# Nanobody Variants Against a Cyanobacterial PIN Domain

The target is a PIN domain-containing protein from Cyanophyceae, and the binder is a nanobody of 120 residues. Both chains are numbered sequentially from their first residue, so antibody numbering schemes do not apply.

Target sequence: MIKAIIADTIPLYALVDSSDQYYGKARSELLKIQQLKIQVIIPYPIALECYSLVLYRLGNQNAHRFAQQIKDSAQLIQPTNEDYHLAWQKIKQYSDQKITLFDAVTATISQRLNYPVWTYDYHFDLMSIPIWRDS

Starting nanobody sequence: QVQLVETGGGLVQAGGSLRLSCAASGNTISIYDMGWFRQAPGKQRELVAAINRHGSTFYADSVKGRFTISRDNTKGSVYLQMNSLKPEDTAVYYCAAFELTLLKLQVHYWGRGTQVTVSS

Structure prediction before any mutation:
């Protein structure tokens, strides 16, 4: 039984933007996450990245609502100094790939906590990070 | 304030079909996501199907391919077409108006429920 997942920006953003290609998929998966009582863990860098996207694309009101909903519903965690050190090493290890530091730090947290990542980004497969999928 | 009333339940043989209807009264339901939950004896209430205000649908794995949810905002109604019914589908079915926030499901209104019994 999976107790928790590490959220990436892609599904989080898709939940709030009805024009996003993953809007329906992300909302369907959230209903499954709720049904299974899986805890959603959000690294602070991911929360900051997603908030910035919501602010820039959808405006102040939506961004403030997004921030409140994260605080009400998710466990926010700070990466450790070691998490960031290992994230830089992942960037070097996969230097032939366009992997963001956001992705890299999320991958290190997933490895440290031993929880799969909730994402639609194939780079996590390339880094051999387990991805949570609704089948 | 919204009141939800389910109809269409009853006794049906395995393999049969039923169509549940949920009529809303009071305020408009067009601003809510709508869903059907069910509760079998001795079990917790579970989400069966949902349809958001934009028409996107969700189905529990146990009913996918057999059940179809739809909504008619002009009539204020939500429907659940149930095909290929099995004895394990026997439960009280509840209509619900809810909001799906970023990471939280909040039901604002529940119906009173309608019994569906599937005999083998």

All structures and binding outcomes below are computed, not measured.

The site lies mostly on target helices. It offers a greasy surface (L12, L15, L30, L31, F66, I70), two basic residues (R27, K32) and a polar fringe that includes Y23, Q34, Q35 and Q69. In the starting model, binder D33 in CDR1 forms a salt bridge with R27, and framework D61 forms one with K32, although D61 also sits near the like-charged D134. CDR2 places H54 against Y23, and F58 against S28, L31 and K32. CDR3 supplies most of the hydrophobic contact through F98, L100, L102 and L103. The starting sequence is the first parent sequence; each variant is compared with the parent sequence of its moment.

1. The first variant is F98->W/L103->Y, both in CDR3. In the parent sequence, F98 rests on target L31, while L103 packs against V40, S73 and A74 and its backbone hydrogen-bonds to Q34. The model suggests that F98->W/L103->Y leaves affinity for the target far lower than before. Neither new side chain settles into a reliable position. Both are bulkier than the residues they replace, so crowding is a possible cause, but the pair cannot be separated. The parent sequence stands.

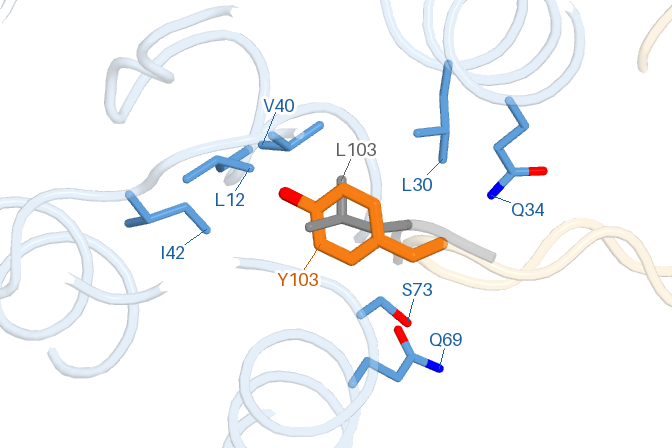
Close-up of L103->Y, with the old side chain gray, the new one orange and target residues, including Q34, V40 and S73, blue. Dashes in these pictures mark polar contacts in a single prediction; the description keeps to bonds found in a majority of the models.

2. The next variant is S56->A/L100->A/L103->I. S56, in CDR2, only grazes target G24. L100 lies against R27, L30 and L31, and L103 has the contacts described above. Here S56->A/L100->A/L103->I is predicted to lower binding. The model places none of the three replacements with confidence. Alanine at 100 offers much less hydrophobic surface to L30 and L31, which probably contributes, though the other two replacements may share the blame. The parent sequence is unchanged.

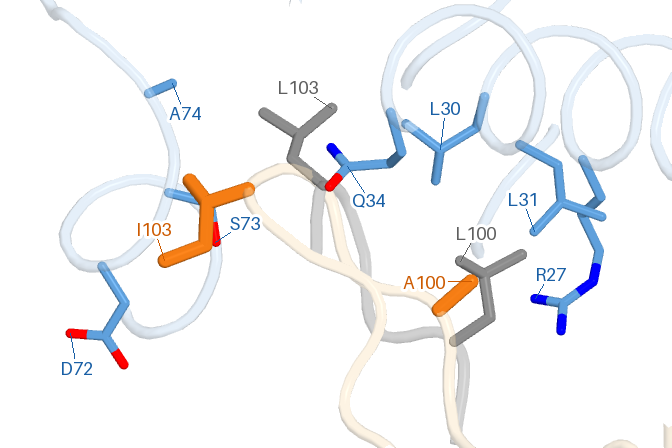
Close-up of L103->I and L100->A, the variant laid onto the earlier design's pose, with target R27, L30, L31 and Q34 among the residues drawn.

3. This variant joins CDR2 to CDR3: H54->G/F98->Y. H54 packs on target Y23, and F98 on L31. The H54->G/F98->Y variant looks like neither a better nor a worse predicted binder than the running best. G54 has no lasting contact with the target, Y98 still rests on L31, and the unedited F58 loses its contact with S28. Tyrosine keeps the aromatic ring, which may be why the L31 contact survives. The parent sequence retains H54 and F98.

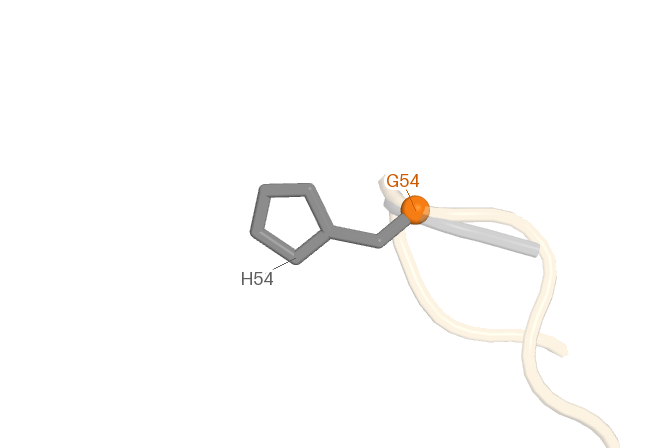
Close-up of H54->G, the old binder laid onto the new pose, with no target residue close enough to be drawn.

4. H54->W/L100->Q returns to two of these positions. H54 contacts Y23, and L100 covers R27, L30 and L31. The model suggests that H54->W/L100->Q leaves predicted affinity for the target lower than before. Both new side chains are left without a trustworthy placement. Glutamine sets a polar group against two target leucines, a likely handicap, but the tryptophan could also contribute. Neither replacement is carried forward.

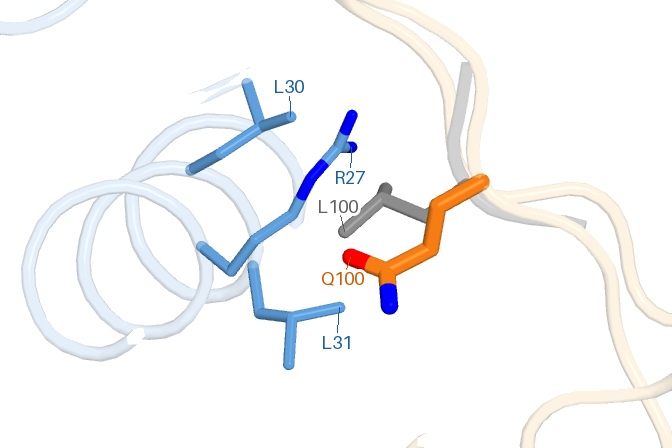
Close-up of L100->Q beside target R27, L30 and L31.

5. Three CDR3 leucines change in L102->Y/L103->Y/L105->S. L102 packs on target L15, F66, Q69 and I70, with a backbone hydrogen bond to Q69. L103 touches V40, S73 and A74 and has its backbone bond to Q34; L105 comes only lightly near L31 and Q34. Here L102->Y/L103->Y/L105->S is predicted to lower binding by a large margin. No new contact can be read with confidence at any of the three positions. Two larger, more polar side chains may fit poorly where leucines were buried, but the variant does not show which replacement matters most. The parent sequence remains as it was.

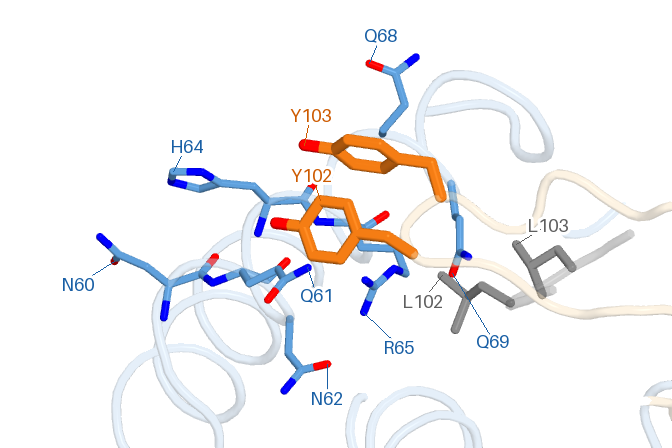
Close-up of L103->Y and L102->Y, the variant laid onto the earlier design's pose, with target N60, H64, R65 and Q69 among the residues drawn.

6. F58->Y/T101->G/L102->G spans CDR2 and CDR3. F58 packs on target S28, L31 and K32, T101 makes slight contact with L30 and Q69, and L102 fills the patch around L15, F66 and I70. The F58->Y/T101->G/L102->G variant looks like a worse predicted binder than the running best. The modelled positions of all three replacements are uncertain. Glycine at 102 removes the whole hydrophobic side chain, a plausible loss, but the share due to each replacement is unknown. All three are set aside.

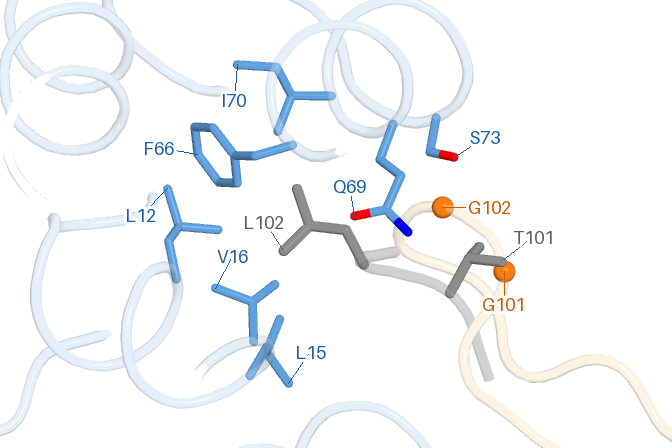
Close-up of L102->G and T101->G, with target L12, L15, F66, Q69 and I70 among the residues drawn.

7. T101->P is a single replacement in CDR3, where T101 lightly touches target L30 and Q69. The model suggests that T101->P leaves affinity for the target far lower than before. P101 has no dependable pose. Because the original contact is so slight, lost contact alone hardly explains the size of the fall; proline's rigid backbone may disturb the loop around it. The parent sequence keeps T101.

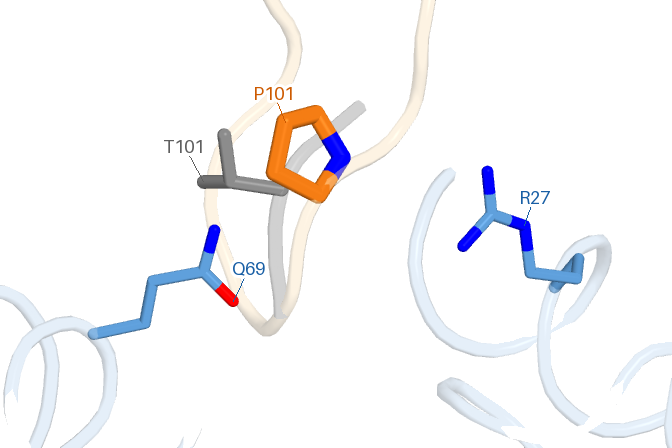
Close-up of T101->P near target R27 and Q69.

8. S56->R/F98->M/L103->E alters three positions. S56 barely reaches target G24, F98 packs on L31, and L103 touches V40, S73 and A74 while its backbone bonds to Q34. Here S56->R/F98->M/L103->E is predicted to lower binding. None of the new side chains is placed convincingly. Glutamate puts a charge where leucine met V40, which probably costs something, but the effects of the three remain entangled. The parent sequence carries on unaltered.

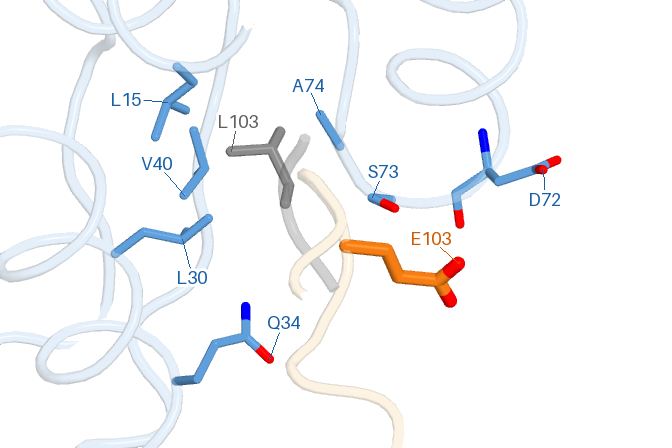
Close-up of L103->E, the variant laid onto the earlier design's pose, with target L30, Q34, V40 and S73 among the residues drawn.

9. L100->I tests one leucine alone, the CDR3 residue that covers target R27, L30 and L31. The L100->I variant looks like a worse predicted binder than the running best. The position of I100 is unclear. Isoleucine is as hydrophobic as leucine and similar in size, so the difference probably lies in its branching, which gives the side chain another shape. L100 stays.

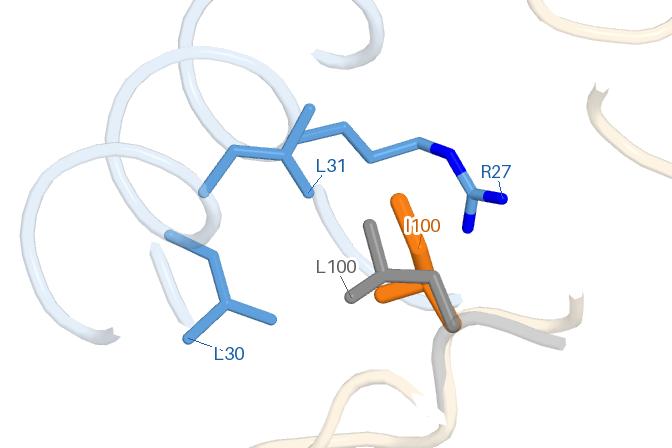
Close-up of L100->I beside target R27, L30 and L31.

10. T28->I/G55->D pairs a CDR1 position with a CDR2 position. Neither T28 nor G55 has a steady contact with the target. The model suggests that T28->I/G55->D leaves predicted affinity for the target higher than before. I28 and D55 make no steady contact either, so the contacts do not explain the gain, and it cannot be assigned to one of them. Both replacements enter the parent sequence.

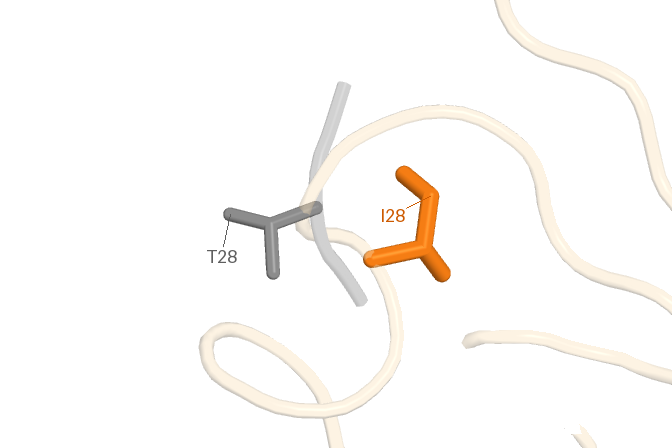
Close-up of T28->I, the old binder laid onto the new pose, with no target residue close enough to be drawn.

11. F58->I/L103->F/L105->I starts from this new parent sequence, in whose model F58 touches target S28, L31, K32 and Q35, L103 packs on S73, and L105 lies loosely near L31 and Q34. Here F58->I/L103->F/L105->I is predicted to lower binding by a large margin. The model gives no firm position for any of the three. Isoleucine removes the aromatic ring at 58, one possible cause among several. The parent sequence is kept.

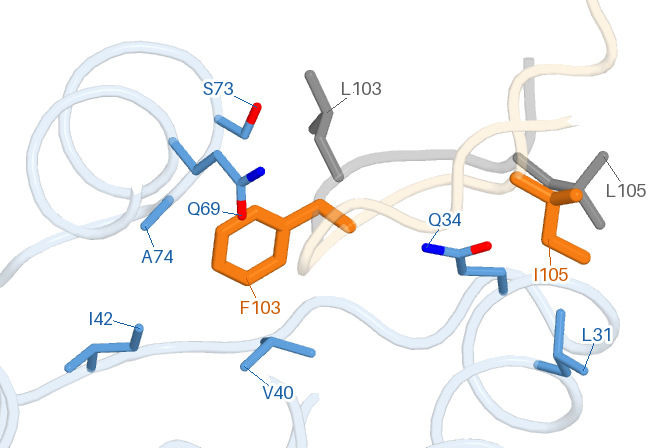
Close-up of L103->F and L105->I, with target L31, Q34, V40 and S73 among the residues drawn.

12. F58->Y now stands alone in CDR2, where F58 packs on target S28, L31, K32 and Q35. The F58->Y variant looks like a better predicted binder than the running best. Y58 stays against S28, L31 and K32 but no longer touches Q35. Tyrosine preserves the ring and adds a hydroxyl, which probably suits these partly polar surroundings. Y58 joins the parent sequence.

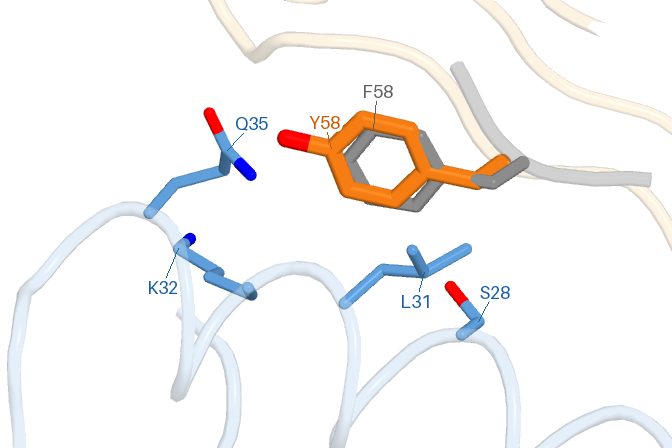
Close-up of F58->Y beside target S28, L31, K32 and Q35.

13. S56->A/L102->I/K104->H follows. S56 now packs on target Y23; L102 touches L12 and S73, with a backbone hydrogen bond to Q34; K104 also bonds to Q34 through its backbone. The model suggests that S56->A/L102->I/K104->H leaves predicted affinity for the target higher than before. A56 holds the Y23 contact. I102 reaches L12, F66, Q69 and I70, and its backbone bonds to both Q34 and Q69. H104 scarcely meets Q34, while L103 exchanges S73 for Q75. The broader hydrophobic contact at 102 is a likely source of the gain, though the three are not tested apart. All three are carried forward.

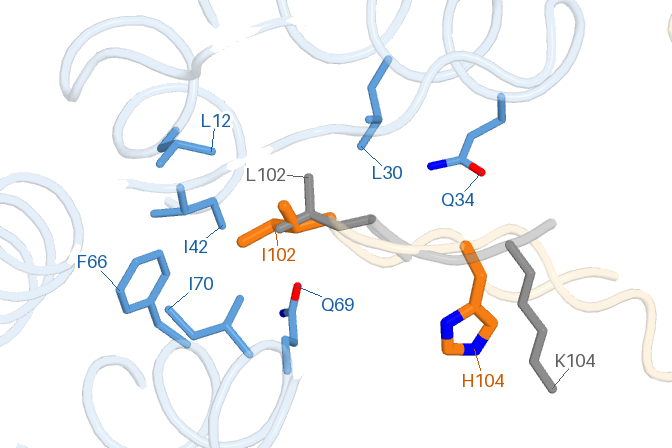
Close-up of L102->I and K104->H, with target L12, Q34, F66, Q69 and I70 among the residues drawn.

14. A56->L enlarges the CDR2 side chain that packs on target Y23. Here A56->L is predicted to lower binding by a large margin. L56 touches Y23, G24 and R27, and L100 gains R27, L103 regains S73, and L105 gains a backbone bond to Q34. Against this, Y58 loses K32, I102 loses its backbone bond to Q34, and L103 loses Q75. The added bulk may push neighboring contacts out of place, so more contact at one residue need not mean a better predicted interface. A56 remains.

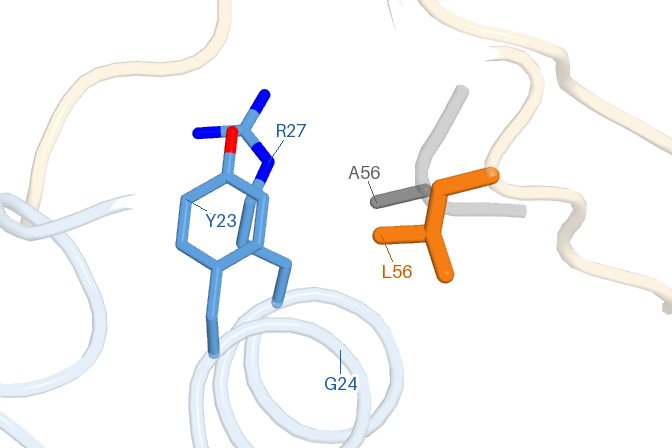
Close-up of A56->L beside target Y23, G24 and R27.

15. H54->D/T101->V changes CDR2 and CDR3 together. H54 packs on target S18 and Y23, and T101 on Q69. The H54->D/T101->V variant looks like a far worse predicted binder than the running best. Neither replacement has a well-defined pose. Aspartate gives up the aromatic ring facing Y23, and valine gives up a hydroxyl near Q69; either could matter. The parent sequence keeps H54 and T101.

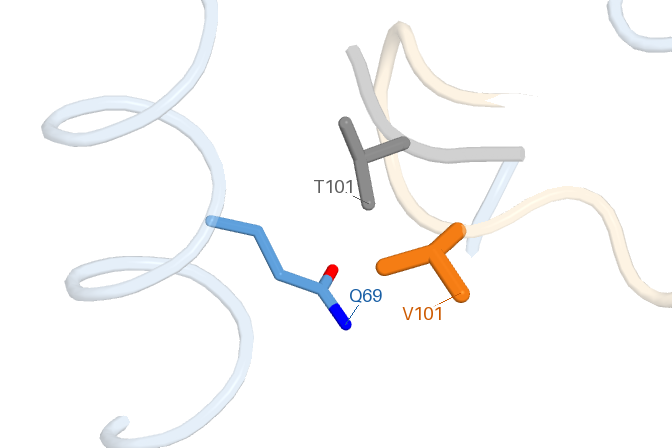
Close-up of T101->V beside target Q69.

16. A50->I enlarges a small CDR2 residue that only brushes target L31. The model suggests that A50->I leaves affinity for the target far lower than before. I50 cannot be placed reliably. With so little contact to lose, the likelier problem is bulk in a tight spot. A50 stays.

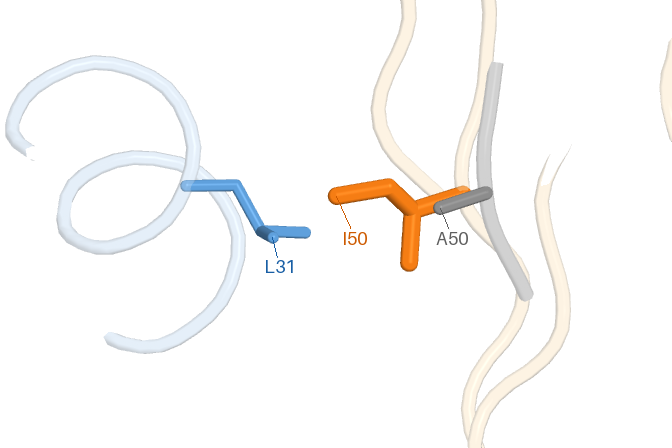
Close-up of A50->I, the variant laid onto the earlier design's pose, beside target L31.

The overall best is therefore the variant from paragraph 13, carrying T28->I, G55->D, F58->Y, S56->A, L102->I and K104->H. Its predicted binding is far better than that of the starting sequence.

Final nanobody sequence: QVQLVETGGGLVQAGGSLRLSCAASGNIISIYDMGWFRQAPGKQRELVAAINRHDATYYADSVKGRFTISRDNTKGSVYLQMNSLKPEDTAVYYCAAFELTILHLQVHYWGRGTQVTVSS

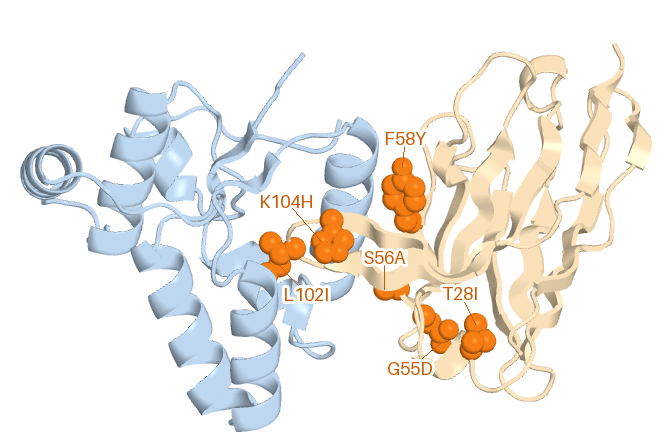
The whole final complex, with the target pale blue, the binder pale orange and the side chains that differ from the start shown as orange spheres.

## What This Target Wants From a Binder

The predictions favor a hydrophobic CDR3 flanked by polar and charged contacts. Position 100 favors leucine: isoleucine alone is predicted to weaken binding, and alanine and glutamine appear only in weaker combinations. Position 102 favors a branched aliphatic side chain against L12, F66 and I70; isoleucine belongs to an improved combination, while tyrosine and glycine occur only in weaker ones. Leucine remains the safest choice at 103, although its replacements were never tested alone. At 98, an aromatic ring over L31 is reasonable, with tyrosine apparently tolerated alongside H54->G.

In CDR2, tyrosine at 58 has the clearest support, since it was tested alone. Positions 50 and 56 favor small residues; a larger aliphatic side chain at either is predicted to be costly. Histidine at 54 meets S18 and Y23, but the evidence there is mixed. Threonine at 101 should not become proline.

The charged pairs, D33 with R27, D61 with K32 and K64 with D134, were never varied, so keeping them is a sensible default and not a tested rule. The gain from T28->I/G55->D is a reminder that contacts alone do not account for every prediction.